# Tuning an antibody Fv against a phosphopantetheine-binding protein

The target is a phosphopantetheine-binding protein from Alteromonadaceae, or possibly one domain of it. The site spans helices and loops, mixing many acidic side chains with hydrophobic ones.

Target sequence: MNNEQTLKTVITRLILEIAPEADIESLDPNEDFREELDLDSIDFMNLLEAVNLETGVTISESDYDQVNTLQSMIEYIESKK

Starting Fv: VH: QVQLQESGPGLVKPSETLSLTCTVSGFLDTSDELHWVRQAPGKGLEWLGVILPLGGTIYNTPFTSRLTISVDTSKNQFSLKLSSVTAADTAVYYCARITRSNKAHWGQGTLVTVSS VL: EIVLTQSPDFQSVTPKEKVTITCRASQSVSKFLHWYQQKPDQSPKLLIKHASKLVSGIPSRFSGSGSGTDFTLTINSLEAEDAATYYCQQTDSLPRTFGQGTKLEIK

Backbone model:
């Protein structure tokens, strides 16, 4: 598995820990996953904290619009490692 | 059933610290969102802040310098401290727990009066 | 912060009437809006989550609709026990915010 597929696996696992009913299998990685998966502001903040714990990457509030899709979040994390 | 109960002094002097504790009758899971909300007499609801399952806190903007929310999982309790209170902080204070399954449980509320 | 403006502030209503309460957000909150009912001397009670999802145990005469900036709570056939203050709350952005409330009284 390449690094992108490893991060995809990590992020989707973290999403399912926050929202077990989320339909990850139908998620388009380039669509806004908050709307697609019904993740409100607290769910999103929980995801960002979990990402920080797993990857060491902190996503600052000014960058939230750069991480609103699964693909963009992966790219952001890769850019900060 | 899960119940929440606020406790603490009903009267606090101006400039002192308002301190409340919320006790949860069920177990307190690290996945729970723990909120504080208040309501001044005859007024609407005001969200104060939340402590996130992983320990982060987020406070409503007017309260960022005065508010501390903390949790003690060993006692199934979470707490609010509001420093430097004035009469404007007189309100009914509610705690609320939102579980992973999106169930919302509210305490009964406790009136805190700020008066000399 | 997102401001929620409810209309009306107060309404005197007759049983069996259809009642509509609106909530307008200062910017889009997508579907992340809740409706609460609060009776005198009681804690708030969640009625509708995510604009239109009726909470289990809430009577079917309650319904919600809307997306973006304009939301509606509807009570299709008002009952006397529905006299209360109703609040919208947005959960799209932090800080979470409440509308100013709409008080319903029975004529």
């Amino acid at each position: 598995m390449n690094n992108e597929q490893t991060l995809k696996t990590v992020i989707t696992r973290l999403i399912l820990e926050i929202a077990p009913e989320a339909d990850i299998e139908s998620l388009d990685p380039n669509e806004d996953f908050r709307e697609e998966l019904d993740l409100d502001s607290i769910d999103f903040m929980n995801l960002l904290e979990a990402v920080n714990l797993e990857t060491g990457v902190t996503i600052s509030e000014s960058d939230y619009d750069q991480v609103n899709t699964l693909q963009s979040m992966i790219e952001y994390i890769e850019s900060k490692k | 059933q899960v119940q929440l109960q606020e406790s603490g002094p009903g009267l606090v002097k101006p400039s002192e610290t308002l301190s409340l504790t919320c006790t949860v009758s069920g177990f307190l899971d690290t996945s729970d969102e723990l909120h504080w909300v208040r309501q001044a007499p005859g007024k609407g609801l005001e969200w104060l802040g939340v402590i996130l399952p992983l320990g982060g806190t987020i406070y409503n903007t007017p309260f960022t310098s005065r508010l501390t929310i903390s949790v003690d999982t060993s006692k199934n309790q979470f707490s609010l401290k509001l420093s430097s209170v004035t009469a404007a902080d007189t309100a009914v204070y509610y705690c609320a727990r939102i579980t992973r399954s999106n169930k919302a449980h509210w305490g009964q509320g406790t009136l805190v009066t700020v008066s000399s | 912060e997102i401001v929620l403006t409810q209309s009306p502030d107060f309404q005197s209503v007759t049983p069996k009437e259809k009642v509509t309460i609106t909530c307008r957000a200062s910017q889009s909150v997508s579907k992340f809006l809740h409706w609460y009912q609060q009776k005198p001397d009681q804690s708030p009670k969640l009625l509708i989550k995510h604009a239109s999802k009726l909470v289990s145990g809430i009577p079917s005469r309650f319904s919600g609709s809307g997306s973006g900036t304009d939301f509606t709570l509807t009570i299709n056939s008002l009952e006397a026990e529905d006299a209360a203050t109703y609040y919208c709350q947005q959960t799209d952005s932090l800080p979470r915010t409440f509308g100013q409330g709409t008080k319903l009284e029975i004529k």

Binder residues are marked HC (heavy chain) or LC (light chain), and unmarked residues belong to the target. Numbering is sequential along each chain. Every structure and change in binding described here is a computed prediction rather than a measurement.

## HC V50L

What happens when HC Val50, in CDR-H2, grows into leucine?

Prediction: The variant scores far below the starting design, which remains the running best. HC Val50 rests against Ile42, but with leucine the complex cannot be modelled reliably. The spot may be too tight for a longer side chain.

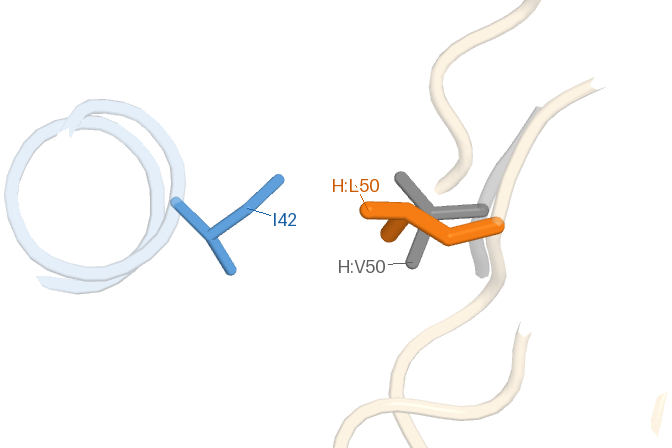
HC V50L beside Ile42, overlaid on the earlier pose, with the old side chain gray, the new one orange and the target blue. Here and below, any dashes link polar atoms that lie close in one sampled model; only those that persist from model to model count as bonds in the text.

## LC T91R

How does arginine fare in place of LC Thr91, in CDR-L3?

Prediction: Predicted affinity decreases, so threonine stays. It lies against Asp40 and hydrogen-bonds with Ser41, including backbone to backbone. The variant has no dependable pose, but arginine's bulk plausibly disrupts this close approach despite its complementary charge.

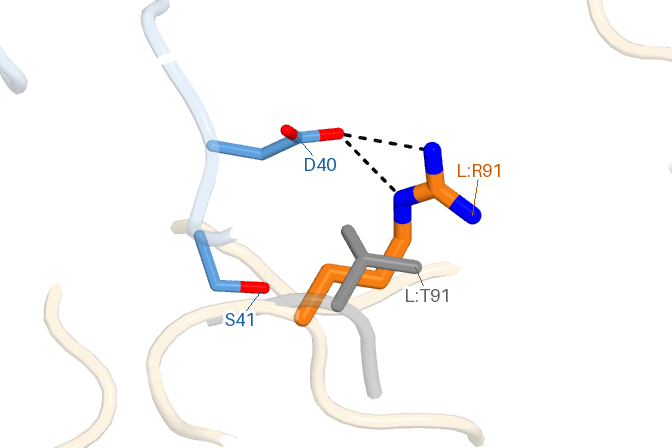
LC T91R with Asp40 and Ser41.

## LC K31A

What follows from trimming LC Lys31, in CDR-L1, to alanine?

Prediction: The variant scores about level with the running best and is not kept. The salt bridge to Asp38 disappears, and alanine makes no lasting contact. New contacts from LC Ser30 to Glu35 and from LC Leu94 to Met45 may compensate, or the bridge may contribute little.

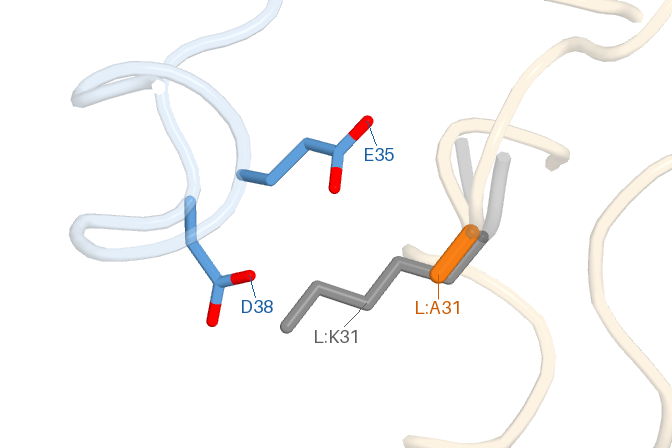
LC K31A with Glu35 and Asp38.

## HC L54N + HC R100F

What if HC Leu54 in CDR-H2 becomes asparagine while HC Arg100 in CDR-H3 becomes phenylalanine?

Prediction: The pair comes out behind in the prediction, and both are dropped. The leucine touches Glu49 and Leu53, while the arginine lies against Ile18 and Pro20 and forms a salt bridge with Asp43. Losing a positive charge could be costly here, but no reliable pose emerges, and neither substitution can be blamed alone.

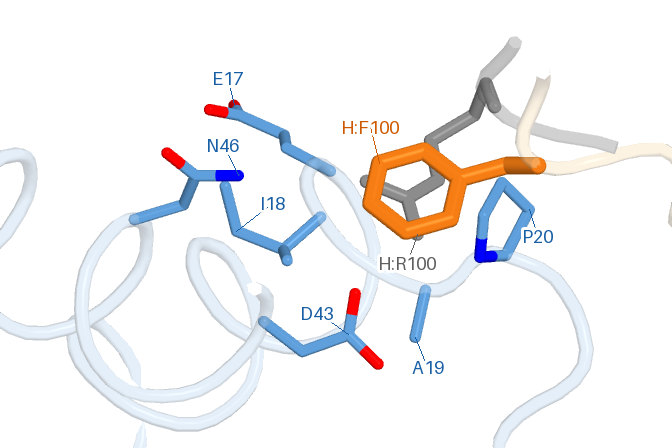
HC R100F with Glu17, Ile18, Ala19, Pro20, Asp43 and Asn46.

## HC L54S

How does serine compare with leucine at HC position 54?

Prediction: Predicted affinity is essentially unchanged, and leucine stays. Serine gives up the Leu53 contact but still touches Glu49 and adds a hydrogen bond to it, apparently an even trade.

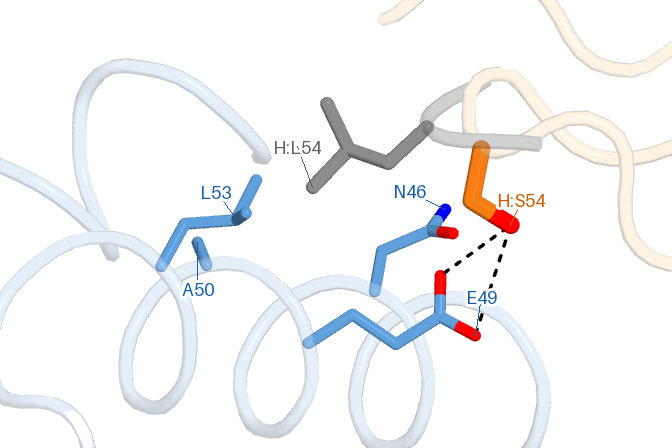
HC L54S with Asn46, Glu49, Ala50 and Leu53.

## LC S93H

What does histidine do in place of LC Ser93, in CDR-L3?

Prediction: The modelled interaction is about as strong as before, so the running best stands. Either side chain only grazes Ser41, which may explain the tolerance. Elsewhere, HC Leu52 meets Met45 and the HC Gly56 backbone hydrogen-bonds to Glu49, with no evident net benefit.

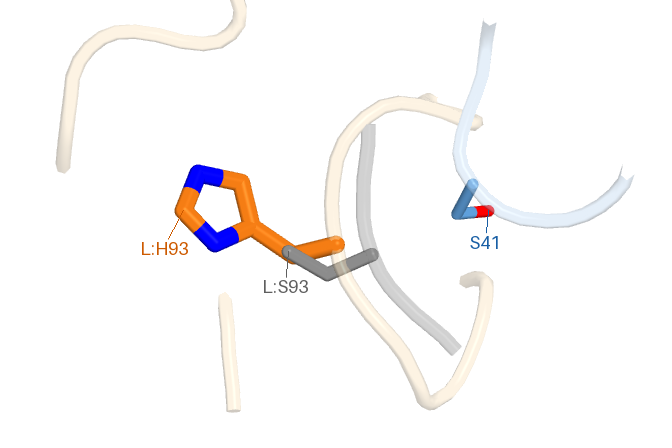
LC S93H with Ser41.

## LC S30R

What comes of replacing LC Ser30, in CDR-L1, with arginine?

Prediction: The variant roughly ties with the running best and is set aside. Serine just brushes Glu35, whereas arginine hydrogen-bonds to the backbone of Arg34 and Leu39. The HC Leu52 and HC Gly56 contacts of the previous variant also appear.

However, HC Pro53 leaves Asn46, and the salt bridges from LC Lys53 to Asp38 and from LC Asp92 to Arg34 break. Gains and losses seem to cancel.

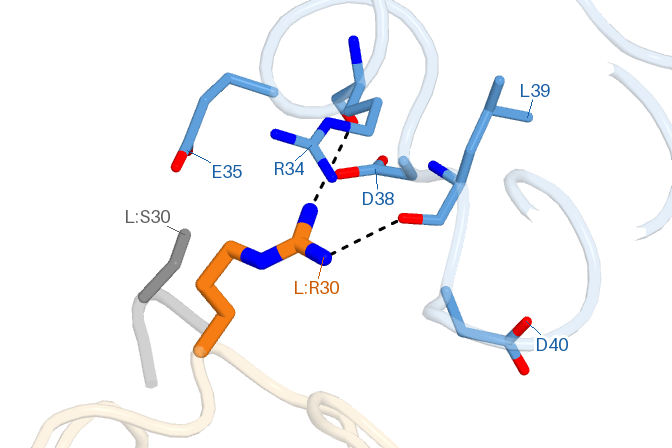
LC S30R with Arg34, Glu35, Asp38, Leu39 and Asp40.

## LC S30K + LC R96W

What if LC Ser30 becomes lysine while LC Arg96, in CDR-L3, becomes tryptophan?

Prediction: Predicted affinity increases, and this variant becomes the running best. LC Lys30 settles against Glu35, though it sits near the like charge of Arg34. LC Trp96 keeps arginine's contact with Ile42 and exchanges its Asp40 salt bridge for a hydrogen bond to Ser41.

HC Glu33 also gains a hydrogen bond to Asn46 and is no longer close to Asp40, while HC Leu52 reaches Met45 and the HC Gly56 backbone bonds to Glu49. An aromatic ring may suit Ile42 well, but neither substitution is tested alone, so the credit belongs to the pair.

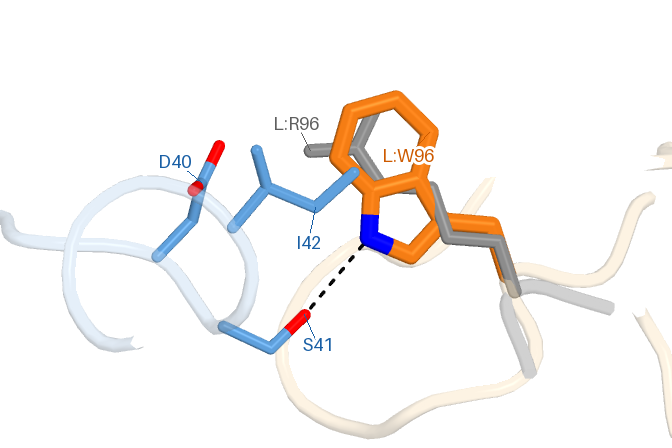
LC R96W with Asp40, Ser41 and Ile42.

## LC L94E

How does glutamate fare in place of LC Leu94, in CDR-L3?

Prediction: The modelled interaction gets weaker, and leucine is retained. Glutamate preserves the Ile42 contact and hydrogen-bonds to Ser41, and LC Lys31 engages Glu35. But CDR-H2 loses contacts with Met45, Glu49 and Ala50, and HC Glu33 is again near Asp40. Extra negative charge probably sits poorly against this acidic site.

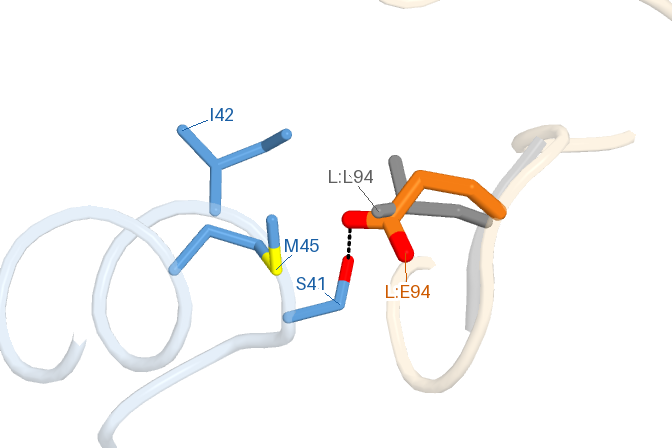
LC L94E with Ser41, Ile42 and Met45.

## HC H35F

What is the effect of turning HC His35, in CDR-H1, into phenylalanine?

Prediction: The substitution is expected to reduce affinity and is not kept. Histidine only skims Ile42, and phenylalanine has no stable target contact. HC Leu54 loses Ala50, and HC Gly56 loses its bond to Glu49, suggesting an indirect effect on how CDR-H2 sits.

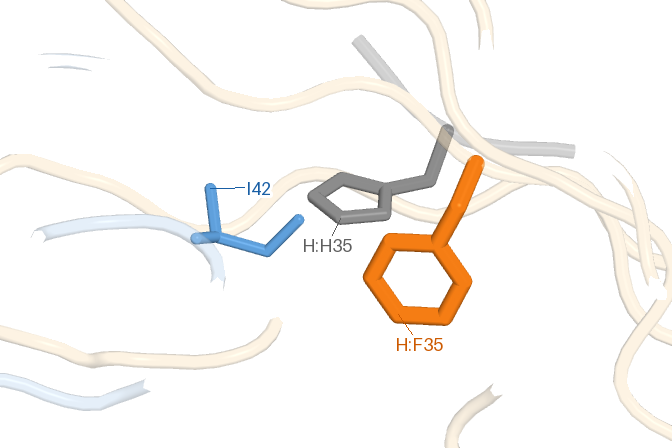
HC H35F with Ile42.

## LC F32V

What happens when valine replaces LC Phe32, in CDR-L1?

Prediction: The variant comes out far behind in the prediction, so phenylalanine stays. Its ring lies across Asp38, Leu39 and Asp40, whereas valine yields no trustworthy pose. A short, branched side chain may be unable to cover this target loop.

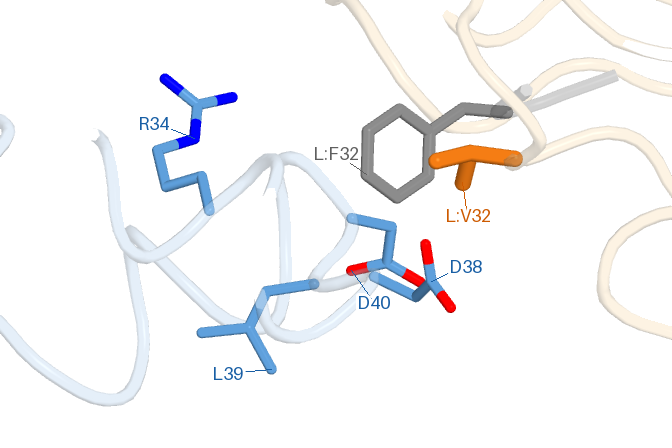
LC F32V with Arg34, Asp38, Leu39 and Asp40.

## HC N102K

What does lysine do in place of HC Asn102, in CDR-H3?

Prediction: The modelled interaction gets stronger, and the substitution joins the running best. Asparagine has no persistent target contact, while lysine forms salt bridges with Asp40 and Asp43. Its reach and positive charge likely explain the gain. Meanwhile, HC Arg100 touches Pro20, HC Glu33 is close to Asp40 again, and LC Lys31 loses its bridge to Asp38.

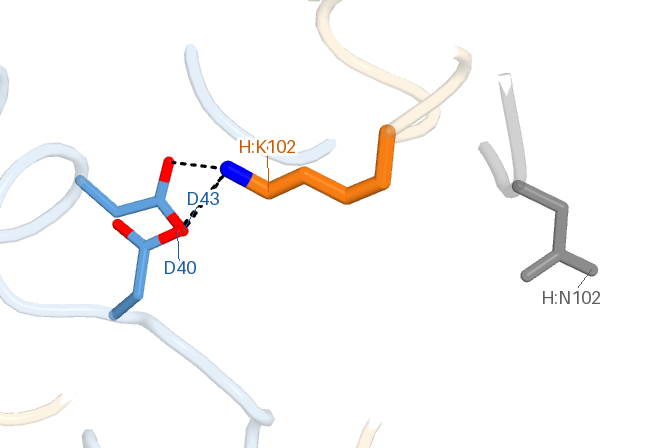
HC N102K with Asp40 and Asp43, the earlier binder overlaid on the new pose.

## LC F32L

How does leucine compare with phenylalanine at LC position 32?

Prediction: Predicted affinity holds about steady, and the running best is unchanged. Leucine still covers Asp38 and Asp40 but misses Leu39. LC Lys53 loses its bridge to Asp38, while LC Lys30 is no longer near the like charge of Arg34. Leucine seems long enough to do most of the ring's work.

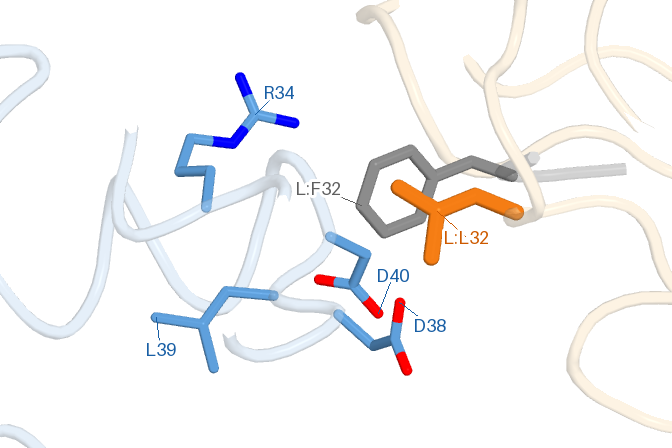
LC F32L with Arg34, Asp38, Leu39 and Asp40.

## LC F32W

And what does tryptophan do at the same position?

Prediction: It scores far below the running best and is discarded. Tryptophan keeps phenylalanine's contacts and adds Arg34, and LC Lys31 regains its Asp38 bridge, so the contacts do not explain the drop. Taken with valine and leucine, the result suggests that only a limited range of sizes fits here.

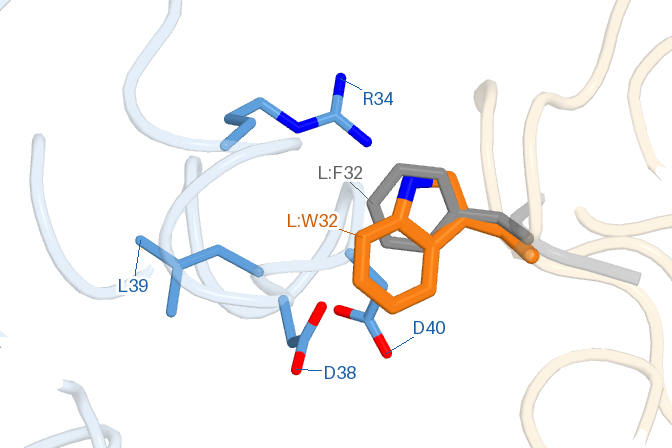
LC F32W with Arg34, Asp38, Leu39 and Asp40.

## HC E33N

What follows when HC Glu33, in CDR-H1, becomes asparagine?

Prediction: The substitution is expected to enhance affinity and is carried forward. Glutamate touches Ile42 but holds its negative charge near Asp40 and Asp43. Asparagine keeps the Ile42 contact and hydrogen-bonds to Asn46, and HC Leu54 now reaches Leu53. Relief of charge repulsion is the likeliest reason for the gain.

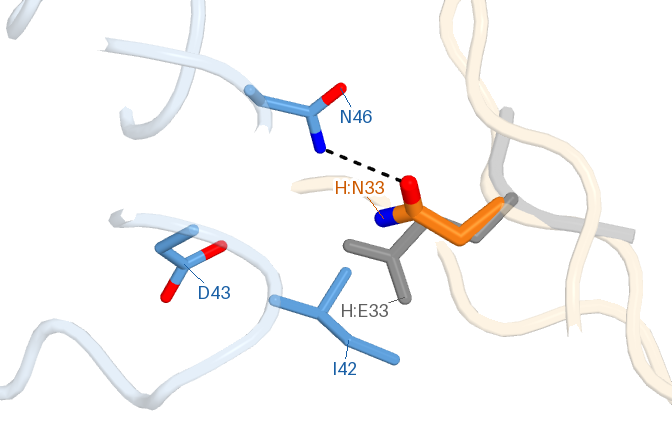
HC E33N with Ile42, Asp43 and Asn46.

## The final design

The overall best carries HC E33N + HC N102K + LC S30K + LC R96W. It scores far above the starting design, and its interface is modelled with confidence.

Final Fv: VH: QVQLQESGPGLVKPSETLSLTCTVSGFLDTSDNLHWVRQAPGKGLEWLGVILPLGGTIYNTPFTSRLTISVDTSKNQFSLKLSSVTAADTAVYYCARITRSKKAHWGQGTLVTVSS VL: EIVLTQSPDFQSVTPKEKVTITCRASQSVKKFLHWYQQKPDQSPKLLIKHASKLVSGIPSRFSGSGSGTDFTLTINSLEAEDAATYYCQQTDSLPWTFGQGTKLEIK

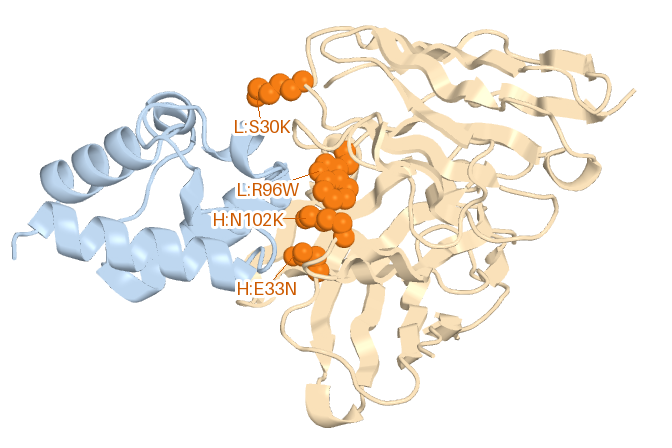
The final complex, with the target pale blue, the binder pale orange and the side chains that differ from the start as orange spheres.

## What this target wants from a binder

The predictions favor complementing Asp40 and Asp43, with a positive lysine at HC 102 and a neutral asparagine at HC 33. Placement matters, since arginine at LC 91 scores lower, while adding arginine at LC 30 or removing lysine at LC 31 changes little.

Around Ile42 and Met45, they favor a fitted hydrophobic surface: a compact valine at HC 50, alongside HC Leu52, HC Ile58 and LC Leu94. LC Trp96 joins this surface, though its benefit is seen only together with LC Lys30.

Along the stretch from Asp38 to Ser41, they favor phenylalanine or leucine at LC 32 and a small residue such as threonine at LC 91. HC 54 and LC 93 appear more forgiving.

The predictions argue against acidic side chains at HC 33 and LC 94, leucine at HC 50, phenylalanine at HC 35, the pair HC L54N + HC R100F, and side chains as small as valine or as large as tryptophan at LC 32.